Scientist: A methionine on one of the target's helices is ringed by nanobody side chains. The target is a DUF4168 domain-containing protein from Thiomicrospira, possibly just one domain of it.

Its sequence is: MKLWMAALALSGGMMTTQVALAHNHTAPVSAETSAMPSDADVDLFAQSIINVENLKQKYQMDLMQMPEAEVTEQLLEEVNARFEQEAIALIEKEGMSVEKYGEMIGLLQQNPEFLAKVQQRVDALQ

The starting nanobody, numbered sequentially, is: QVQLVESGGGLVQAGGSLRLSCAASGSIFSDAVIGWYRQAPGKQRDFLAVITSGGSTKYADSVKGRFTISRDNAKNTAYLQMNSLKVEDTAVYYCAALLLSIGGKVYWGQGTQVTVSS

In silico complex, binder last:
């Protein structure tokens, strides 16, 4: 499975949960350690990518077997929305928040070292 | 925008074989699911086979064991190997592509004629 930024991103129905409140604890933010997620987070992310991609392929295969007249633009919009809802559920069931998944997708798009690490982990899980 | 062009059709005797090709232009072939369909004169377009980007396949019962779908993502091409052809396999054969993402759409080729003679 090769990682593609557009293929891994959920469309505009993706919900990011905003944690509105910071605790009164002092947060040291001068560290550069924010550049690489932990190995445990990489494992959860890689499994979530696999689960979401498998779900996408199932929906696509089912659509392609339907009578041509039934595959309307409206149906494709409805199926895409259902796919997004179920993908969110799969991510959360794996133990990763949708917000964290979205952040790691963003990092994947911006950081070649992270992309290589995730690709290696996805390859290992298959 | 994706464009699909089928090739490899023609006249073949019953019991023979043909290999159809579906060449894609555009940037999304490797992510797309690809299907093969056919339409005989006076009939609706029938599903034959589908292959996902990951290589999983499914076939209509009428062609299982005789037809094989495959893909070569490096060449942006899908194939339909048709063996043990029968006169009732005579039809125009179409490929189609779908990527379920923002603005998902089914793209169709123009078709290629397969004629099986007895």
């Amino acid at each position: 499975m090769k990682l593609w930024m557009a293929a891994l991103a959920l469309s505009g129905g993706m919900m990011t949960t905003q944690v509105a409140l910071a605790h009164n604890h002092t947060a040291p933010v001068s560290a550069e350690t924010s550049a690489m997620p932990s190995d445990a987070d990489v494992d959860l992310f890689a499994q979530s990518i696999i689960n979401v991609e498998n779900l996408k392929q199932k929906y696509q295969m089912d659509l392609m077997q339907m009578p041509e007249a039934e595959v309307t633009e409206q149906l494709l919009e409805e199926v895409n929305a259902r796919f997004e809802q179920e993908a969110i559920a799969l991510i959360e069931k794996e133990g990763m928040s949708v917000e964290k998944y979205g952040e790691m997708i963003g990092l994947l798009q911006q950081n070649p070292e992270f992309l290589a690490k995730v690709q290696q982990r996805v390859d290992a899980l298959q | 925008q994706v464009q699909l062009v089928e090739s490899g059709g023609g006249l073949v005797q019953a019991g023979g074989s043909l290999r159809l090709s579906c060449a894609a232009s555009g940037s999304i072939f490797s992510d797309a699911v690809i299907g093969w369909y056919r339409q005989a004169p006076g009939k609706q377009r029938d599903f034959l086979a589908v292959i996902t980007s990951g290589g999983s396949t499914k076939y209509a019962d009428s062609v299982k064991g005789r037809f094989t779908i495959s893909r070569d993502n490096a060449k942006n091409t899908a194939y339909l190997q048709m063996n043990s052809l029968k006169v009732e396999d005579t039809a125009v054969y179409y490929c189609a592509a779908l990527l379920l993402s923002i603005g998902g759409k089914v793209y169709w080729g123009q078709g290629t004629q397969v004629t099986v003679s007895s």

How does the nanobody hold that methionine?

Colleague: That is the target's Met64. The binder's Val33, Tyr37, Val50 and Leu98 surround it, and Tyr37 hydrogen-bonds to its backbone. The binder's Thr52 and Ser53 also hydrogen-bond to target Gln57, and its Arg45 forms a salt bridge with target Glu68. Every structure and binding effect here is computed, and none is measured.

Scientist: All mutations are in the binder, and the starting design is our running best. How does p.Asp31Thr fare against it?

Colleague: It is predicted to fare far worse. Asp31, in CDR1, only grazes target Ala7 and Gln60, yet with threonine the binder has no reliable placement. Such faint contacts don't explain the drop.

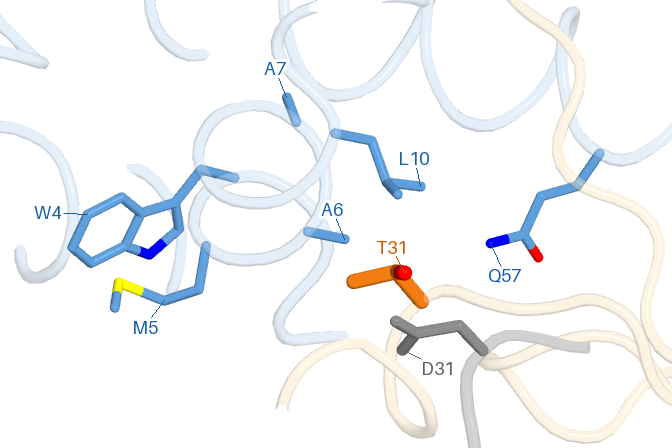
The p.Asp31Thr site near target Ala6, Ala7 and Gln57, with the old side chain gray, the new one orange and target residues blue. These views use one predicted model apiece and draw its polar contacts as dashes; the text counts only contacts that most of the models share.

Scientist: Does the variant with p.Ser30Leu and p.Ser53Leu lose affinity?

Colleague: Yes, predicted affinity falls, and the pose becomes uncertain. Ser30 in CDR1 has no lasting contact, but Ser53 in CDR2 hydrogen-bonds to target Gln57. Leucine's side chain cannot make that bond, a plausible cause, though either mutation could contribute.

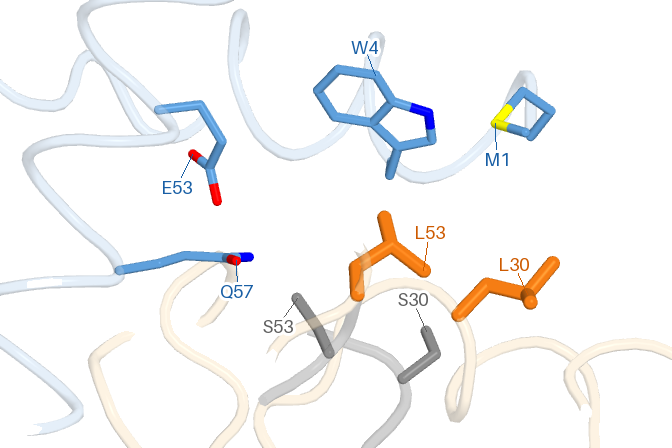
The p.Ser53Leu and p.Ser30Leu sites with target Trp4, Glu53 and Gln57.

Scientist: If p.Gly54Arg were the only difference from the running best, would binding remain the same?

Colleague: Yes, about the same in the prediction. Gly54 in CDR2 just brushes target Gln57, whereas arginine lies against it and hydrogen-bonds to target Asn54. The cost of immobilizing a long, flexible side chain may offset those gains. The mutation is not kept.

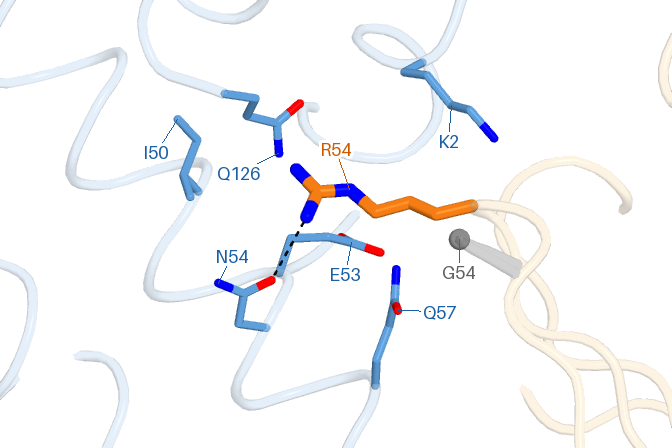
The p.Gly54Arg site with target Asn54 and Gln57.

Scientist: How does p.Ser56Asp with p.Leu99Phe fare?

Colleague: Worse, by prediction, with no dependable pose. Ser56 in CDR2 skims target Met61, and Leu99 in CDR3 skims target Gln60. A charge beside methionine or a bulkier ring may be unwelcome, but the trial cannot separate them.

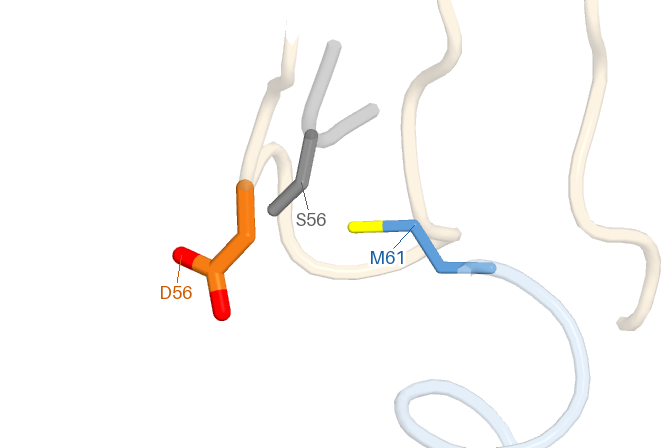
The p.Ser56Asp site with target Met61.

Scientist: Does p.Asp31Thr combined with p.Gly104Ala lose affinity?

Colleague: No, predicted affinity is roughly preserved. In CDR3, Gly104 hardly reaches target Leu76, while alanine rests against Leu76 and Asn80. Thr31 meets target Met5, and its backbone bonds to target Gln57. Binder Val33 gains contact with Gln57 and Met61, and Ser53 adds a backbone bond to Gln57 as Thr52 loses its bond. Since p.Asp31Thr alone fares far worse, alanine appears to compensate. Neither is carried forward from this trial.

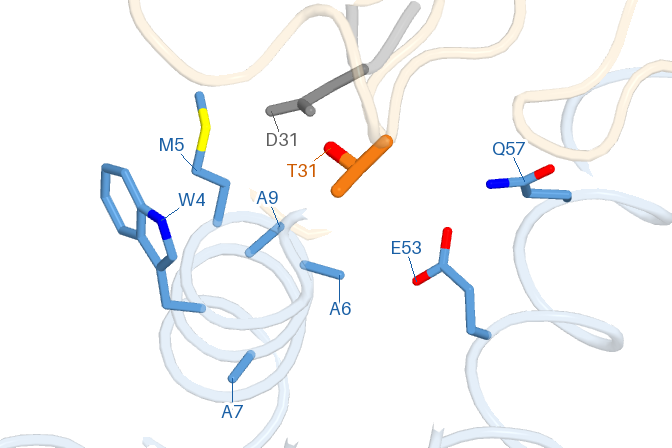
The p.Asp31Thr site with target Met5 and Gln57.

Scientist: With only p.Ile34Tyr and p.Lys58Phe, would binding remain the same?

Colleague: No, it is predicted to decrease sharply, and no clear pose emerges. Lys58 in CDR2 lies along target Met61 and Gln65, which a rigid ring may not manage. Ile34 in CDR1 scarcely meets target Met64, and this position usually faces the nanobody's core, where tyrosine could strain the fold.

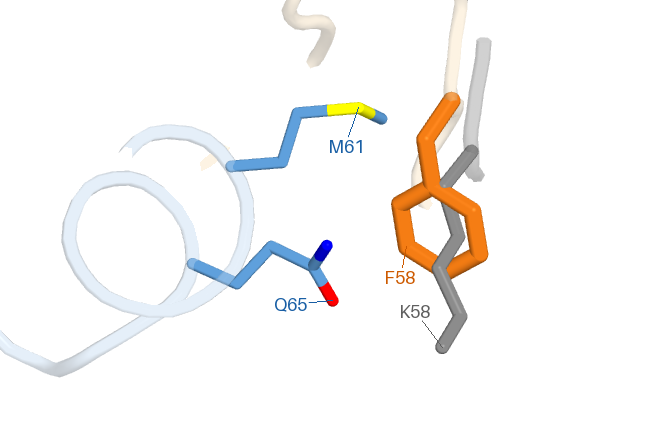
The p.Lys58Phe site with target Met61 and Gln65.

Scientist: How does p.Asp31Glu with p.Leu98Val compare?

Colleague: It is predicted to fare far worse, without a settled pose. Asp31 is peripheral, but Leu98 in CDR3 presses against target Gln60, Leu63 and Met64. Shorter valine may leave a gap there, although position 31 is sensitive too.

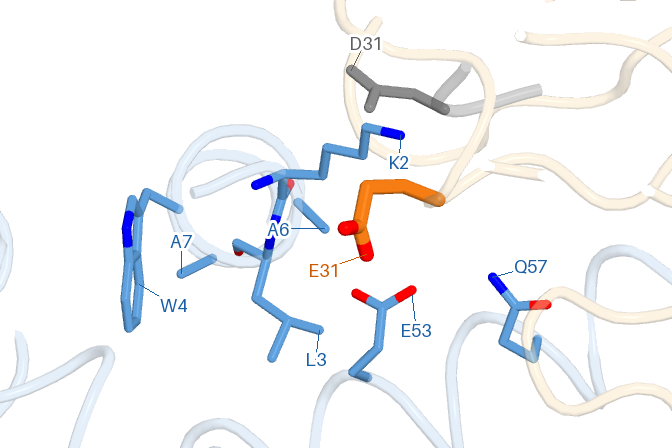
The p.Asp31Glu site with target Trp4, Ala6 and Ala7.

Scientist: Does p.Ser101Leu with p.Gly104Phe lose affinity?

Colleague: Yes, the predicted loss is large, and the pose is unresolved. In CDR3, Ser101 has no stable contact and Gly104 grazes target Leu76. Both mutations add greasy bulk, which the loop may be unable to accommodate.

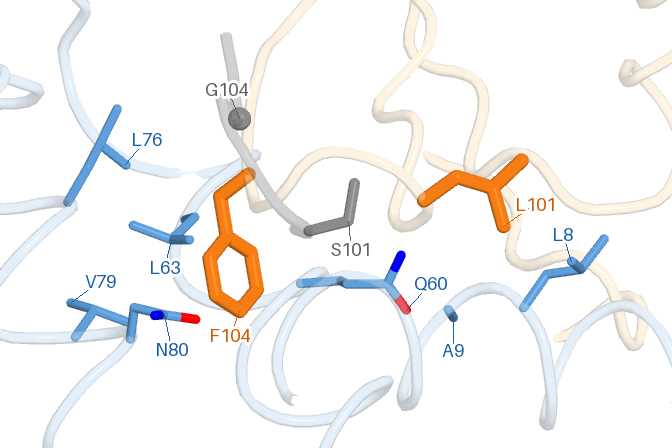
The p.Gly104Phe and p.Ser101Leu sites with target Leu76, Val79 and Asn80.

Scientist: If p.Val33Asn and p.Ala96Leu were the only differences, would binding hold?

Colleague: No, modelled binding drops steeply, with no trustworthy placement. Val33 in CDR1 sits against target Gln60 and Met64, and Ala96 in CDR3 lightly touches Met64. Asparagine brings a polar amide into that nonpolar patch, and leucine may crowd it.

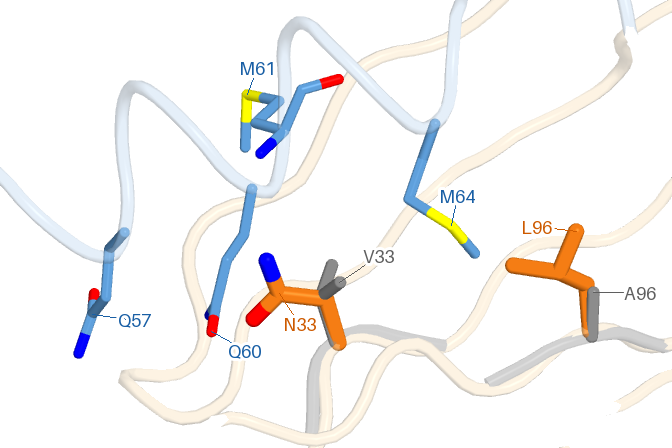
The p.Val33Asn and p.Ala96Leu variant laid onto the earlier design's pose, with target Gln60 and Met64.

Scientist: How does p.Ile34Leu with p.Ile102Leu fare?

Colleague: Far worse in the prediction, with the pose in doubt. Ile34 only brushes target Met64, and Ile102 in CDR3 has no persistent contact. The contacts don't account for this result.

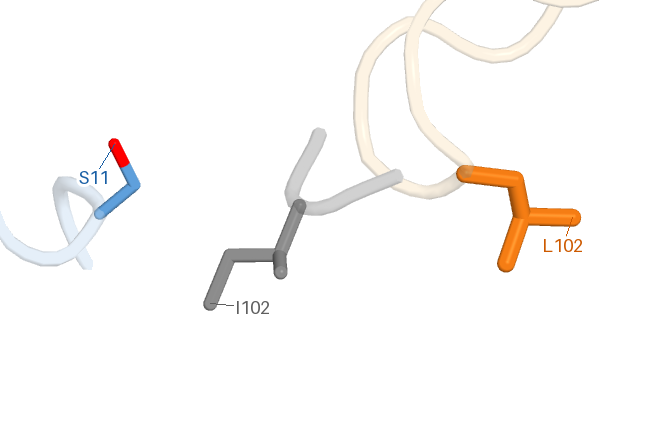
The p.Ile102Leu site near target Ser11, with the variant laid onto the earlier design's pose.

Scientist: Does p.Ile34Arg with p.Ala96Arg lose affinity?

Colleague: Yes, it is expected to, and the binder finds no definite position. Both original residues lie at the fringe of target Met64. Long, charged side chains probably suit neither that greasy neighbor nor the nanobody's interior.

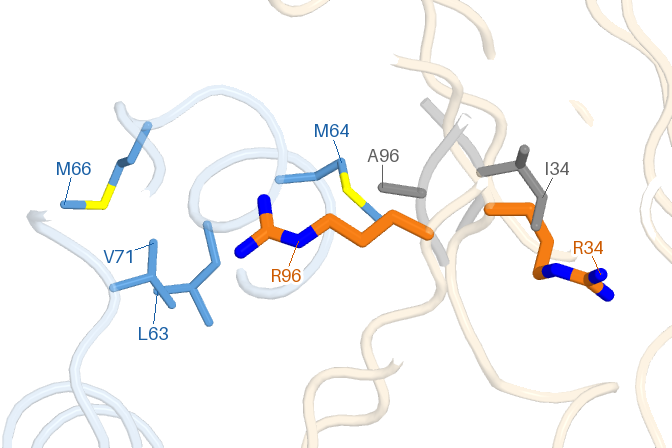
The p.Ala96Arg and p.Ile34Arg sites with target Leu63, Met64 and Val71.

Scientist: If p.Gly104Phe were the only difference, would binding remain the same?

Colleague: No, it is predicted to fall greatly, again without a reliable pose. So phenylalanine is damaging even without p.Ser101Leu. Glycine skims target Leu76 and alanine fits against it, suggesting room for a methyl group but not a ring.

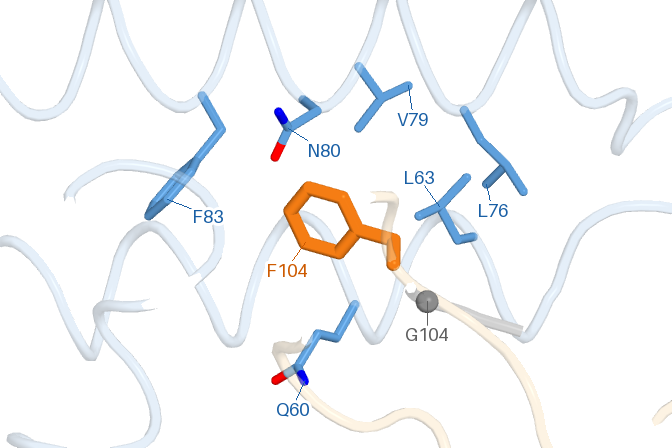
The p.Gly104Phe site with target Leu76, Val79 and Asn80.

Scientist: How does p.Asp31Leu with p.Ala97Ile fare?

Colleague: It is predicted to fare far worse, and its placement is unclear. Asp31 grazes target Ala7 and Gln60, and Ala97 grazes target Met64. Isoleucine might distort the base of CDR3, but losing the aspartate could matter as much.

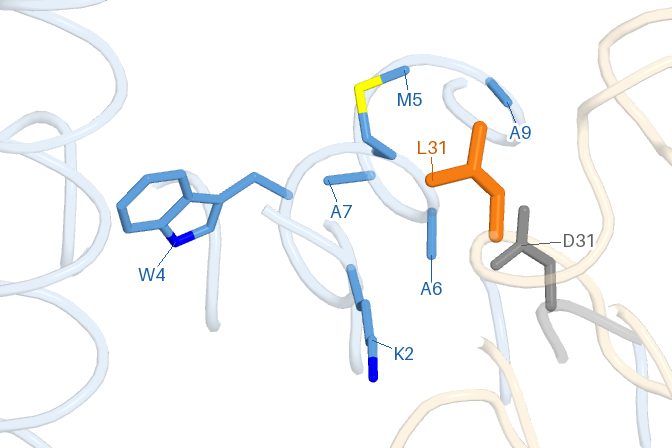
The p.Asp31Leu site with target Met5, Ala6 and Ala7.

Scientist: Does the p.Thr52Ser variant lose affinity?

Colleague: No, it gains predicted affinity and becomes the running best. Thr52 in CDR2 bonds to target Gln57 and touches both it and Met61, while serine keeps only the Met61 contact. However, binder Ser53 gains a backbone bond to Gln57, Val33 reaches Met61, and Val50 reaches target Gln65. Removing a methyl group seems to let the neighbors settle against the helix.

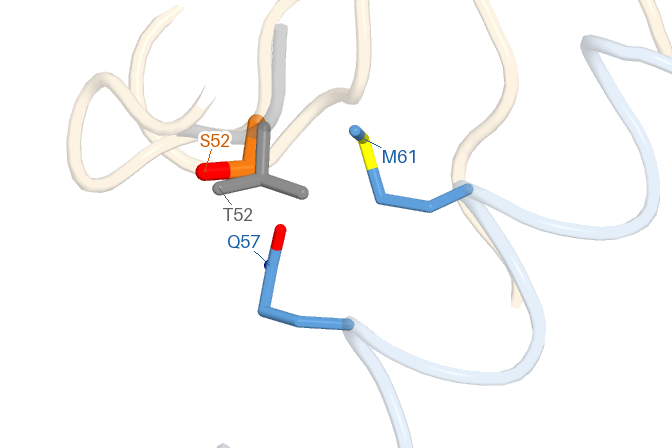
The p.Thr52Ser site with target Gln57 and Met61.

Scientist: If p.Asp31Trp were the only difference from this running best, would binding remain the same?

Colleague: No, computed binding decreases greatly, and the pose is uncertain. Asp31 now rests against target Ala6, where tryptophan may be too large. Yet small threonine also fares badly alone, so size is unlikely to be the whole story.

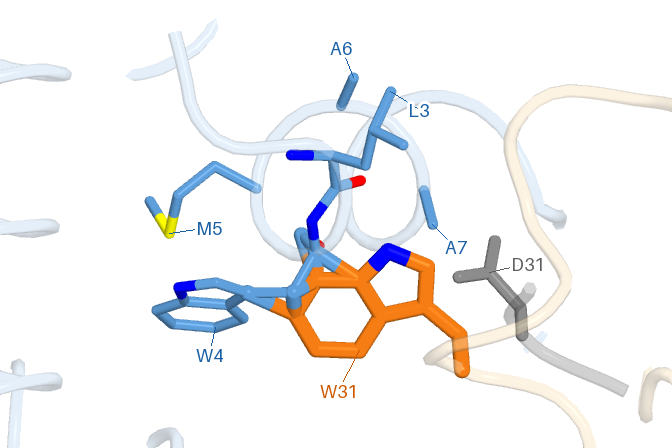
The p.Asp31Trp site with target Trp4, Ala6 and Ala7.

Scientist: How does p.Ser27Thr with p.Gly104Ala fare?

Colleague: It is predicted to fare better, and both are carried forward. Position 27 in CDR1 has no lasting target contact with either residue. Ala104 again turns glycine's faint touch on target Leu76 into packing against Leu76 and Asn80. That is the visible change, though the trial doesn't isolate it.

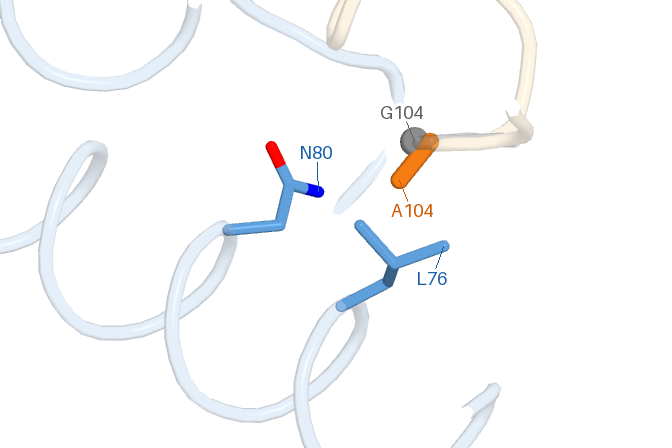
The p.Gly104Ala site with target Leu76 and Asn80.

Scientist: Does p.Leu99Arg with p.Ile102Pro lose affinity?

Colleague: No, predicted affinity rises, making this the running best. Arg99 brushes target Lys56 as well as the Gln60 that leucine skims. Pro102 grazes target Asn80 and Glu84, where isoleucine has no steady partner. Meanwhile, binder Leu98 gains target Leu76 and Leu100 gains target Val79, as Ala104 gives up its packing on Leu76 and Asn80. CDR3 seems to reseat its leucines, perhaps because proline restricts the loop, but neither mutation can be credited alone.

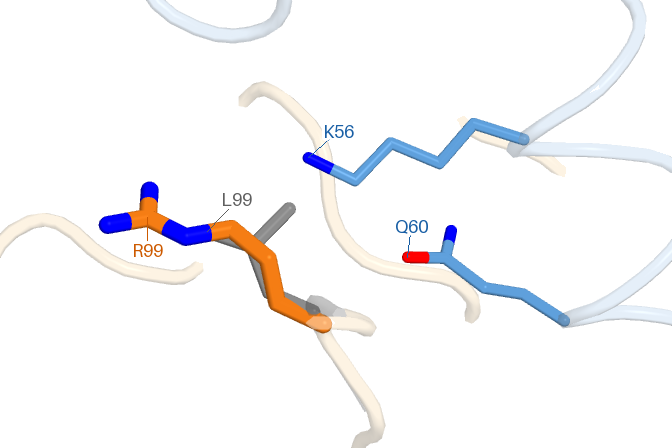
The p.Leu99Arg site with target Lys56 and Gln60.

Scientist: With only p.Ile51Thr and p.Arg99Thr changed, would binding remain the same?

Colleague: No, it is predicted to decrease, so neither is kept. Position 51 in CDR2 still skims target Met61, and Thr99 grazes target Gln60 but not Lys56. The pose shifts: binder Ser52 bonds to target Gln57, and Ser101 meets target Phe83 and bonds through its backbone to target Thr17. Lost are the backbone bonds from Ser53 to Gln57 and Leu100 to Gln60, and Leu98's contact with Leu76. Those losses apparently outweigh the gains.

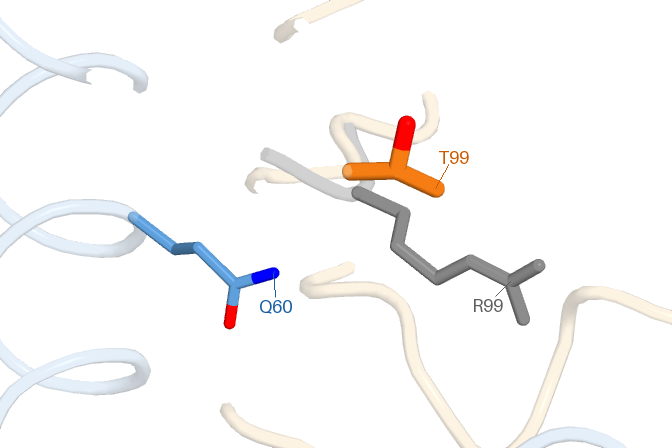
The p.Arg99Thr site with target Gln60, with the old binder laid onto the new pose.

Scientist: Which design is best overall?

Colleague: The one carrying p.Ser27Thr, p.Thr52Ser, p.Leu99Arg, p.Ile102Pro and p.Gly104Ala. It is predicted to bind far better than the start, with a confidently modelled interface.

Its sequence is: QVQLVESGGGLVQAGGSLRLSCAASGTIFSDAVIGWYRQAPGKQRDFLAVISSGGSTKYADSVKGRFTISRDNAKNTAYLQMNSLKVEDTAVYYCAALRLSPGAKVYWGQGTQVTVSS

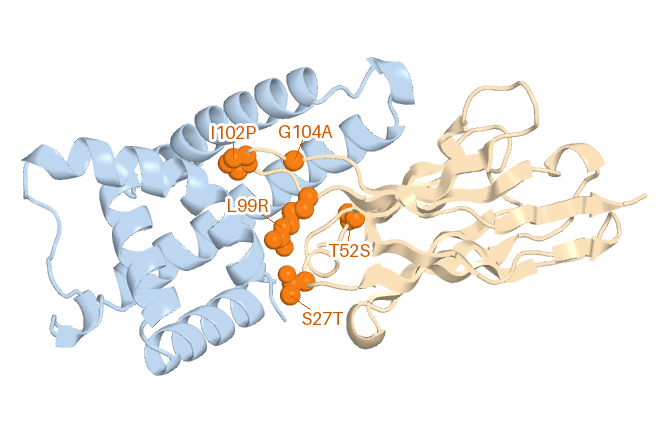
The whole final complex, with the target pale blue, the binder pale orange and side chains that differ from the start as orange spheres.

Scientist: So what does this target want from a binder?

Colleague: The predictions favor a snug, largely nonpolar surface around target Met61 and Met64, supplied by binder Val33, Tyr37, Val50 and Leu98, with a small serine at 52. They favor CDR3 leucines at 98 and 100, reaching target Leu76, Val79 and Phe83, in a loop carrying Arg99, Pro102 and Ala104.

The favored designs keep the hydrogen bonds from binder Ser53 to target Gln57, Tyr37 to the Met64 backbone, and the Leu100 backbone to Gln60. They also keep binder Arg45 and Trp108 on target Glu68, and Phe47 and Lys58 on target Gln65.

The predictions argue most directly against replacing binder Asp31 or putting a ring at 104. On the weaker evidence of paired mutations, avoid changing Ile34, enlarging Ala96 or Ala97, making position 33 polar, or shortening Leu98.